# Mutating an antibody Fv against a MerR family regulator

The starting design is an antibody Fv modelled against a MerR family transcriptional regulator from an Anaerolineae bacterium, possibly one domain of it.

Target: MYTIGQVGELAQLSRSTLLYYDRIGLLSPSDKSPAGYRLYSEADLARLERIRTYRAAGLSLERIGVLLEADDADHLTQALEARLIALNQEIQQLREQQRLVLDLLGQAPYFIQGRVLDKSSWTALLREAGLDDAALHR

Starting design: VH: QVQLVQSGAEVKKPGSSVKVSCKASGYNFTKHDINWVRQAPGQGLEWMGWINPKIDVTYYNPKFKGRVTITADKSTSTAYMELSSLRSEDTAVYYCARDDNDSVLAYWGQGTTVTVSS VL: DIVMTQSPDSLAVSLGERATINCRSSQSLQNSDEIDYMEWYQQKPGQPPKLLIYKVSTRASGVPDRFSGSGSGTDFTLTISSLQAEDVAVYYCFHFDEGGGTFGGGTKVEIK

Predicted structure:
């Protein structure tokens, strides 16, 4: 059994956050000491690790709570597939922004402090900033 | 070292809103919670709410429910507190404070004076 | 809601003498840890508050040994064993639980 302080150390979460998880029913301690202190089991730590993993994948706490209560592989698969679709859409949007920036850099003599810079000058500046040749060739 | 730098003093009319910023430096912004505390002139301290920037979760003192919004911008390491529908009794110094896991308000900003006058 | 009641509201103590500040909670502060969660903050005139004590009795880094905390359940005490001139301040107790944070009303400590 683990105290809230021990769980906070292991999971690198504040006491305030663990208290919030208990308040909303997302993670509640399995037991209490005779004095009433929260005690977390090994199963509670496993549940916390699942919460941390789903958060890292970008799921909301509300959605995670529903998935953990349902304990249903079909609902989890559906949620992860929906998240993957959303991630792919975000990647496409970011790639379009990247293409736009590269296009603007090719035309940027009119947009940078009144100075005219050609593509070779911009390439040199971006290499100085740490971009490699693969990134610069699109 | 850990530093919290808040935006400057504000003078507001009743019914308006104020948004105070808290720029954090000297640590990984997402590793710690930010709390907001206020202090009316000659009065004690009052906890307003907190944010965990890592998981983007907030919790507010029920006294301020519906009027306070706490946000964080990870890209600038900045937390914000917005208080709406301002009243004269909202005149106070507003502080941000960072936790230290075992303690809730371990590091404090310099404070932001907000004056609400008609 | 938890109410934190500090006493006295103000306290005048001679240099080098003991200052004692009490904080009482409306409910037991015991929670999921083996110790109570109570924090003490010092606020000097014109300055933001500063953490002195957390977990009832643990001094924050850089806090002099003359500051000590004690108590359990509903009754907590901050003691300054030998008051120094730089200890003139307002002192606040504070508790944080699943309902959020609550400060005591504060105790002003002065040199007599």
């Amino acid at each position: 059994m683990y105290t809230i302080g021990q769980v906070g150390e292991l999971a690198q979460l504040s006491r305030s956050t663990l208290l919030y998880y208990d308040r909303i029913g997302l993670l509640s301690p399995s037991d209490k000491s005779p004095a009433g202190y929260r005690l977390y089991s090994e199963a509670d730590l496993a549940r916390l690790e699942r919460i941390r993993t789903y958060r890292a994948a970008g799921l909301s706490l509300e959605r995670i709570g529903v998935l953990l209560e349902a304990d249903d592989a079909d609902h989890l698969t559906q949620a992860l597939e929906a998240r993957l679709i959303a991630l792919n859409q975000e990647i496409q949007q970011l790639r379009e922004q990247q293409r736009l920036v590269l296009d603007l850099l090719g035309q940027a003599p009119y947009f940078i402090q009144g100075r005219v810079l050609d593509k070779s000058s911009w390439t040199a500046l971006l290499r100085e900033a740490g971009l490699d040749d693969a990134a610069l060739h699109r | 070292q850990v530093q919290l730098v808040q935006s400057g003093a504000e003078v507001k009319k009743p019914g308006s809103s104020v948004k105070v910023s808290c720029k954090a430096s000297g640590y990984n912004f997402t590793k710690h919670d930010i709390n907001w505390v206020r202090q009316a002139p000659g009065q004690g301290l009052e906890w307003m709410g907190w944010i965990n920037p890592k998981i983007d979760v907030t919790y507010y003192n029920p006294k301020f429910k519906g009027r306070v919004t706490i946000t964080a911008d990870k890209s600038t390491s900045t937390a914000y507190m917005e208080l709406s529908s301002l009243r004269s009794e909202d005149t106070a110094v507003y502080y941000c404070a960072r936790d230290d896991n075992d303690s809730v308000l371990a590091y404090w900003g310099q404070g932001t004076t907000v004056t609400v006058s008609s | 809601d938890i109410v934190m009641t500090q006493s006295p509201d103000s306290l005048a103590v001679s240099l080098g003498e003991r200052a004692t500040i009490n904080c009482r909670s409306s409910q037991s502060l015991q929670n999921s840890d083996e110790i109570d969660y109570m924090e003490w903050y010092q606020q000097k005139p014109g300055q933001p508050p500063k953490l002195l004590i957390y977990k009832v009795s643990t001094r924050a880094s850089g806090v002099p040994d003359r500051f000590s905390g004690s108590g359990s359940g509903t009754d907590f005490t901050l003691t300054i064993s030998s008051l120094q001139a730089e200890d003139v301040a307002v002192y606040y107790c504070f508790h944080f639980d699943e309902g959020g944070g609550t400060f005591g009303g504060g105790t002003k400590v002065e040199i007599k």

Numbering is sequential along each chain. Heavy Trp50, Asn52, Val57 and Tyr59 lie along the target helix carrying Ser16, Thr17, Tyr20 and Arg23, while heavy Asp33 hydrogen-bonds to target Ser14. The light chain meets target Arg15, Ser16, Leu19, Tyr37 and Arg38.

All structures and outcomes here are predictions, which real binding may not follow. Each step mutates the parent sequence, the best design so far, and is compared with it.

## Heavy Thr58Asp / light Tyr37Lys

What happens when each chain gains a charge? The pair is computed to be unfavorable and is dropped. Heavy Thr58 only grazes target Tyr20, and light Tyr37 rests on target Arg15, but the mutant has no reliable pose. Lysine might repel that arginine, though neither mutation is tested alone.

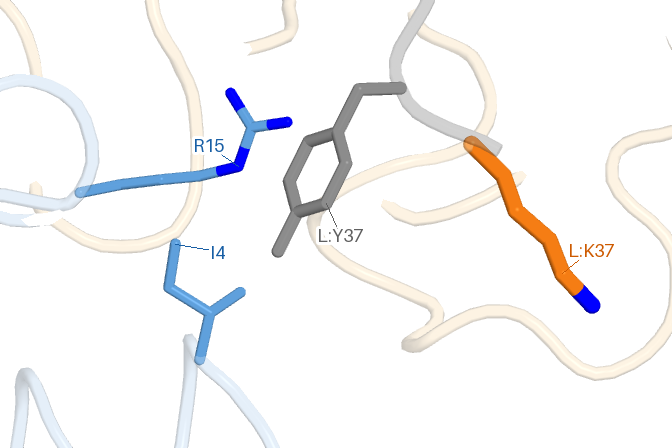
Light Tyr37Lys near target Ile4 and Arg15, with the old side chain gray, the new one orange and target residues blue. Here and below, any dashes link polar atoms that lie close in one sampled model; only those that persist from model to model count as bonds in the text.

## Light Tyr37Ser

How does a small side chain fare here? The computed effect is neutral, so the parent stays. Serine hardly reaches target Arg15, and neighboring CDR-L1 residues lose packing on target Tyr37 and Arg38. Light Asp33 gains a salt bridge to target Arg38, which may compensate.

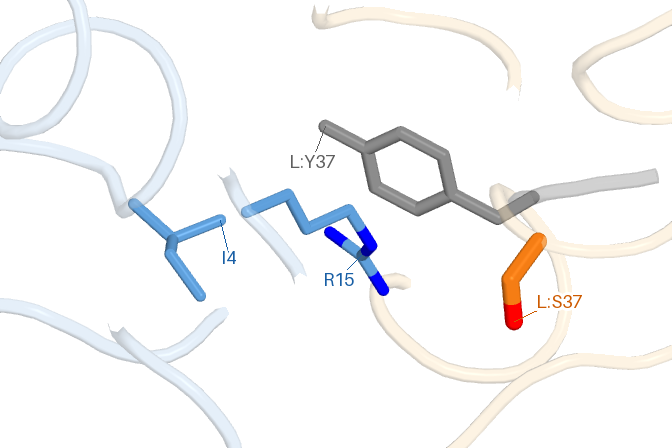
Light Tyr37Ser near target Ile4 and Arg15.

## Heavy Val57Ile

What does an extra carbon do in CDR-H2? It is computed to be favorable, and the mutant becomes the parent sequence. Like valine, isoleucine packs against target Tyr20 and Leu61. It probably fills this hydrophobic spot more fully, although light Gln30 and Ser32 lose some packing elsewhere.

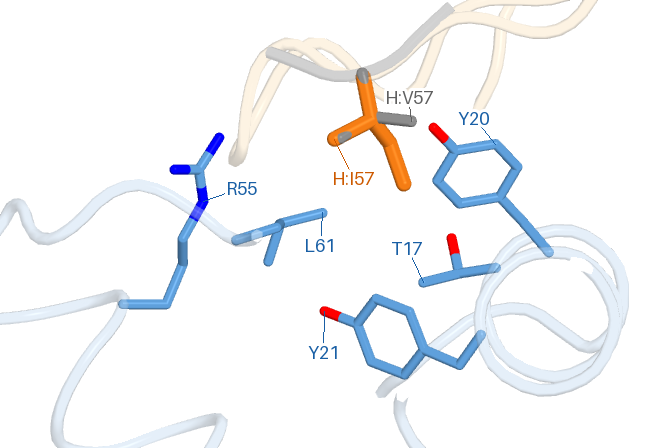
Heavy Val57Ile with target Thr17, Tyr20, Tyr21, Arg55 and Leu61.

## Light Glu34Asp

Does the length of this CDR-L1 acid matter? Shortening it is computed to make little difference and is not kept. In the current parent, glutamate forms a salt bridge with target Arg38, whereas aspartate only brushes that residue and target Arg15. The bridge seems dispensable here.

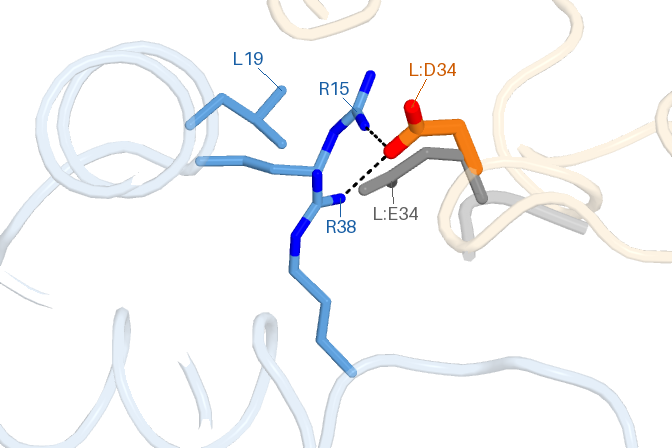
Light Glu34Asp near target Arg15, Leu19 and Arg38.

## Heavy Trp50Leu / heavy Val104Ile

What follows from exchanging these hydrophobic residues? Together the mutations are computed to be unfavorable, and the parent stands. Heavy Trp50 covers target Ser16, Thr17 and Tyr20, while heavy Val104 in CDR-H3 has no consistent target contact. The mutant cannot be placed with confidence. Losing the broad ring is a plausible cause, but Val104Ile could contribute.

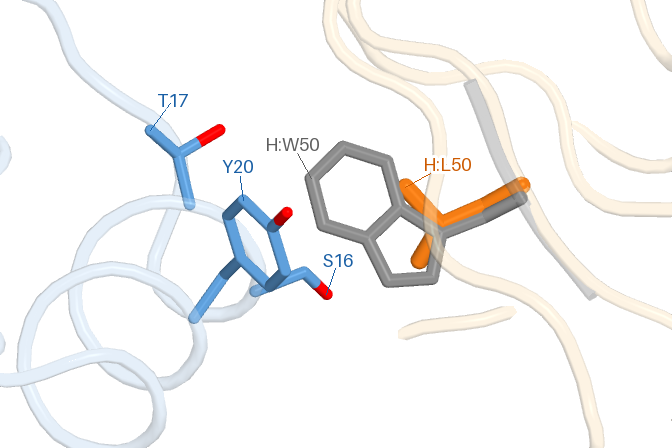
Heavy Trp50Leu with target Ser16, Thr17 and Tyr20.

## Light Glu34Asp / light Phe96Trp

How does the shorter acid combine with a larger CDR-L3 ring? This combination is computed to be unfavorable and is discarded. Light Phe96 packs on target Ser16 and Leu19, its backbone hydrogen-bonding to target Arg15, but the mutant yields no dependable pose. Since Glu34Asp alone is neutral in this parent, suspicion falls on tryptophan, which may be too bulky.

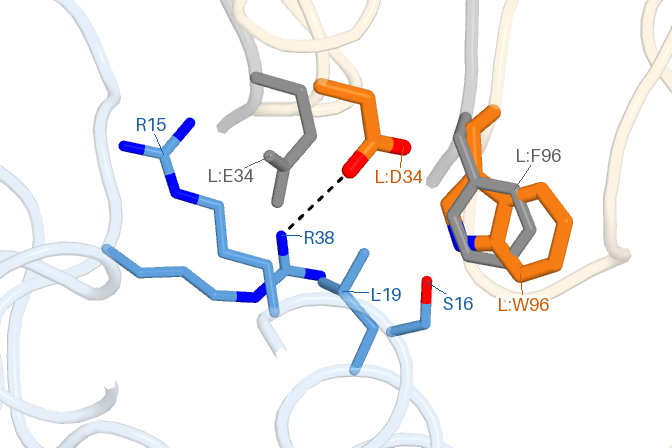
Light Phe96Trp and Glu34Asp with target Arg15, Ser16, Leu19 and Arg38.

## Heavy Asp33His

What does histidine do at this CDR-H1 position? It is computed to be unfavorable, so aspartate stays. Histidine keeps the hydrogen bond to target Ser14, packs against it, and adds bonds to target Ser16 and Thr17. These richer contacts do not explain the result. One possibility is that a negative charge suits the positive start of this target helix.

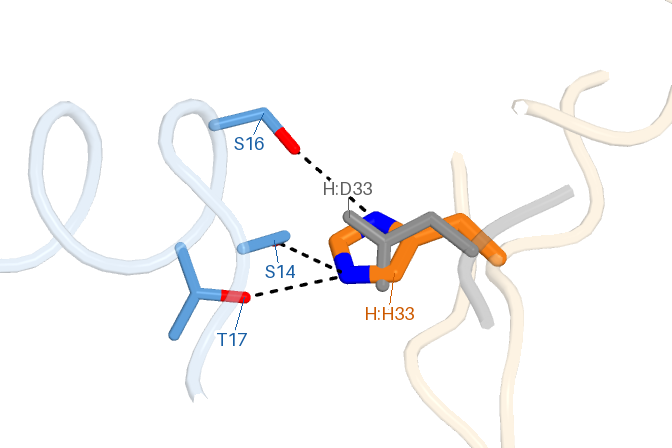
Heavy Asp33His with target Ser14, Ser16 and Thr17.

## Heavy Ile57Tyr

How does an aromatic residue compare with isoleucine? Tyrosine is computed to be strongly unfavorable and is rejected. Where isoleucine sits against target Tyr20 and Leu61, the mutant has no trustworthy pose. The site apparently has room for a little more than valine, but not for a long ring with a polar tip.

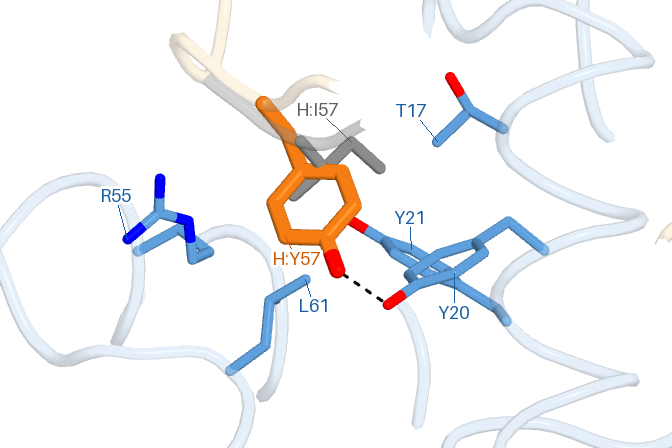
Heavy Ile57Tyr with target Thr17, Tyr20, Tyr21, Arg55 and Leu61.

## Heavy Asn52Phe

What comes of replacing an amide with a ring in CDR-H2? The mutation is computed to be favorable and joins the parent sequence. Asparagine's hydrogen bond to target Thr17 gives way to packing on the target loop at Leu13 and Ser14. Heavy Asp33 also gains a hydrogen bond to target Ser16, while light Phe96 loses its backbone bond to target Arg15. Covering the loop probably outweighs the lost polar contacts.

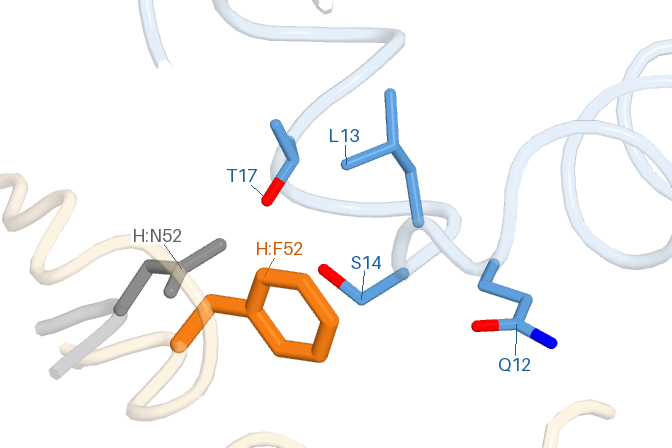
Heavy Asn52Phe with target Gln12, Leu13, Ser14 and Thr17.

## Light Phe96Leu

How does an aliphatic side chain fare here? Leucine is computed to be unfavorable, and phenylalanine remains. The backbone bond to target Arg15 returns, but packing on target Ser16 and Leu19 disappears, as does a bond from light Asp33 to the backbone of target Arg38. Leucine may be too small to span the patch.

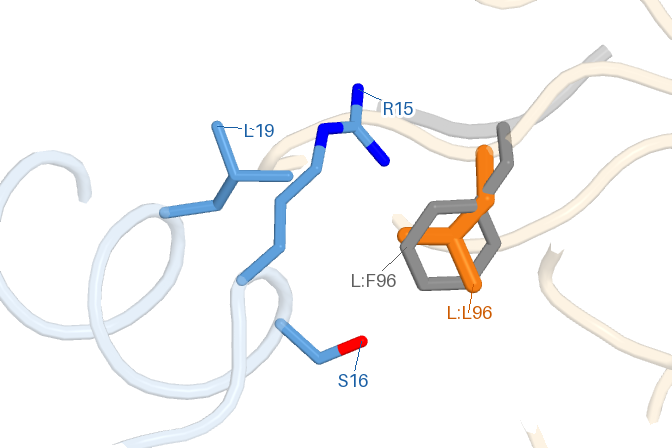
Light Phe96Leu with target Arg15, Ser16 and Leu19.

## Light Glu34Asp / light Glu98Tyr

What happens when both glutamates change? The pair is computed to be favorable, and both mutations are carried forward. In CDR-L3, light Glu98 packs on target Leu19 and Arg23 and pairs with target Arg38. Tyrosine instead lies against target Asp22 and Arg23, hydrogen-bonding to the latter through backbone.

Light Glu34 has no steady contact in this parent, but Asp34 forms a salt bridge to target Arg38. Light Asp97 does too, while light Asp33 lets go. The ring may add packing as other acids satisfy the arginine, but neither mutation is tested alone in this parent.

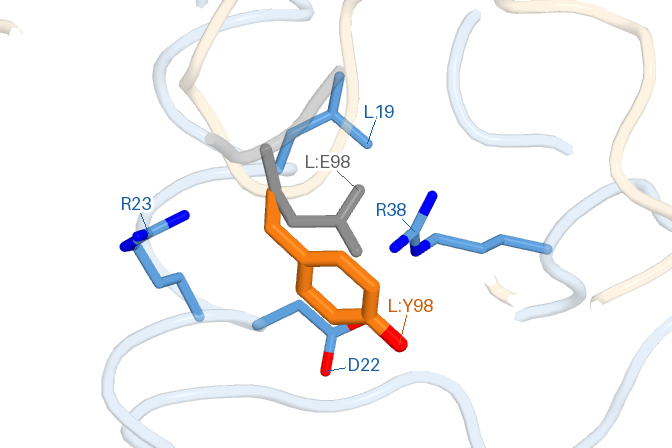
Light Glu98Tyr with target Leu19, Asp22, Arg23 and Arg38.

## Light Phe96Gln

What does a polar side chain do on this patch? The computed outcome is unfavorable, leaving the parent unchanged. Glutamine still touches target Leu19 but swaps packing on target Ser16 for a hydrogen bond. Light Asp97 loses its bridge to target Arg38, and light Asp33 pairs with target Lys32 while nearing the like-charged target Asp22. Again, the phenyl ring seems the better fit.

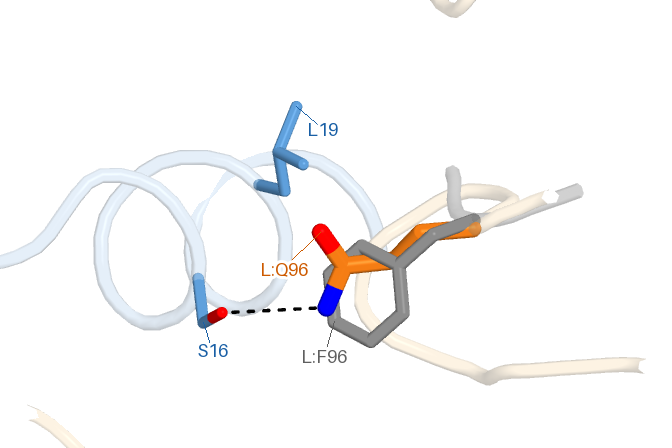
Light Phe96Gln with target Ser16 and Leu19.

## Light Asn31Asp

Does another acid in CDR-L1 matter? It is computed to be neutral and is not adopted. Asparagine has no persistent target contact in this parent, and aspartate merely skims target Lys32. Light Asp33 regains its bridge to target Arg38, without evident benefit.

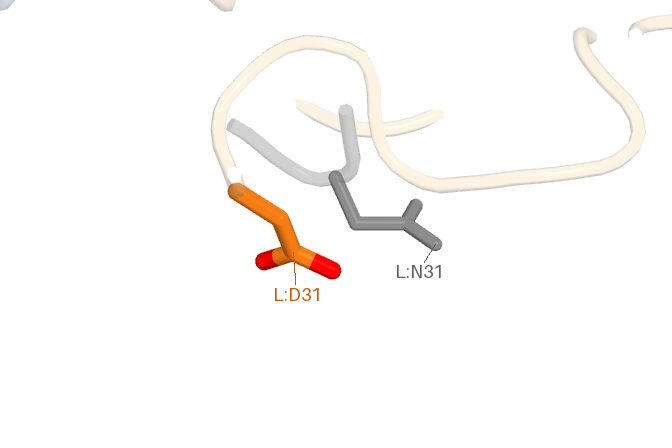
A close-up of light Asn31Asp, with no target residue near enough to draw.

## Light Tyr37Gln

How does an amide compare with this ring? The two are computed to be about equal, so tyrosine stays. It packs on target Arg15 and Leu19 and hydrogen-bonds to target Arg38, whereas glutamine hydrogen-bonds to target Arg15. Heavy Ile57 gains packing on target Thr17 and Tyr21. As with serine, the interface seems able to adjust.

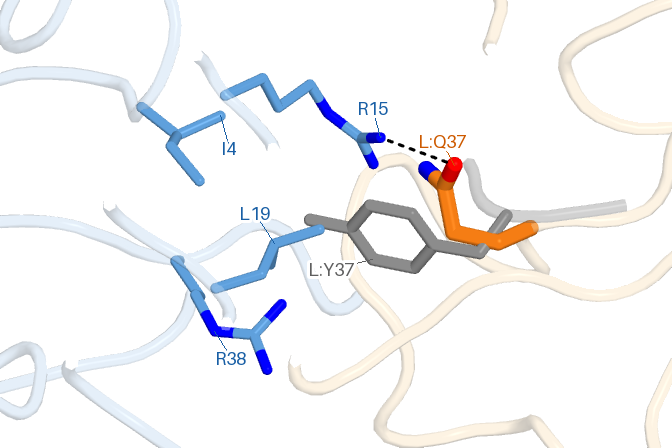
Light Tyr37Gln with target Ile4, Arg15, Leu19 and Arg38.

## Light Glu39Phe

What does a ring do at the end of CDR-L1? The swap is computed to be unfavorable and is left out. Glutamate only just reaches target Arg15, and phenylalanine makes no lasting target contact. Such sparse contacts explain little, though the lost charge may matter near arginine.

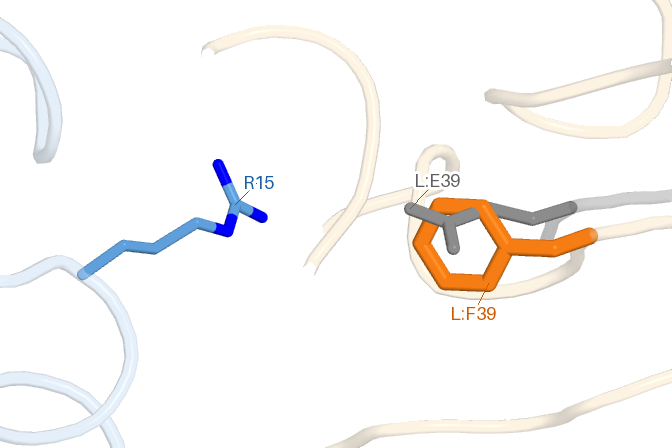
Light Glu39Phe near target Arg15.

## What this target wants

The best design carries heavy Asn52Phe/Val57Ile and light Glu34Asp/Glu98Tyr. It is computed to be far more favorable than the start, with a moderately confident predicted interface.

Final design: VH: QVQLVQSGAEVKKPGSSVKVSCKASGYNFTKHDINWVRQAPGQGLEWMGWIFPKIDITYYNPKFKGRVTITADKSTSTAYMELSSLRSEDTAVYYCARDDNDSVLAYWGQGTTVTVSS VL: DIVMTQSPDSLAVSLGERATINCRSSQSLQNSDDIDYMEWYQQKPGQPPKLLIYKVSTRASGVPDRFSGSGSGTDFTLTISSLQAEDVAVYYCFHFDYGGGTFGGGTKVEIK

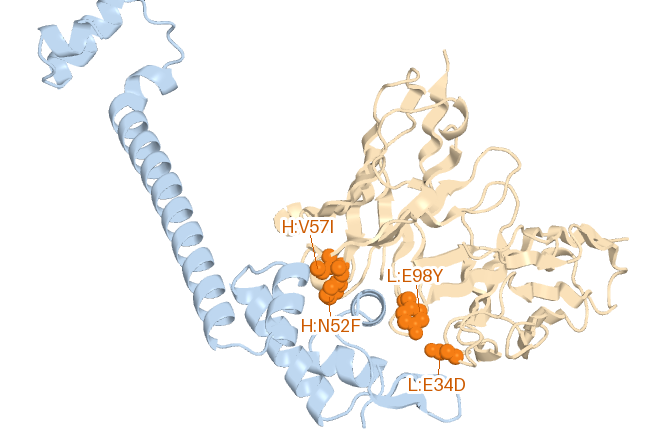
The final complex, with the target pale blue, the binder pale orange and mutated side chains as orange spheres.

The predictions favor well-fitted packing along the target helix. On the heavy chain, that means phenylalanine at 52 over target Leu13 and Ser14, isoleucine at 57 against target Tyr20 and Leu61, and probably tryptophan at 50. Heavy Asp33 supplies hydrogen bonds to target Ser14 and Ser16.

On the light chain, they favor phenylalanine at 96 over target Ser16 and Leu19. Light Tyr98 beside target Arg23 is favored together with light Asp34, which joins light Asp97 at target Arg38. Light 31 tolerates aspartate, and light 37 accepts serine or glutamine.

The predictions argue against tyrosine at heavy 57, histidine at heavy 33, phenylalanine at light 39, and leucine, glutamine or probably tryptophan at light 96. Extra hydrogen bonds alone do not ensure better predicted binding.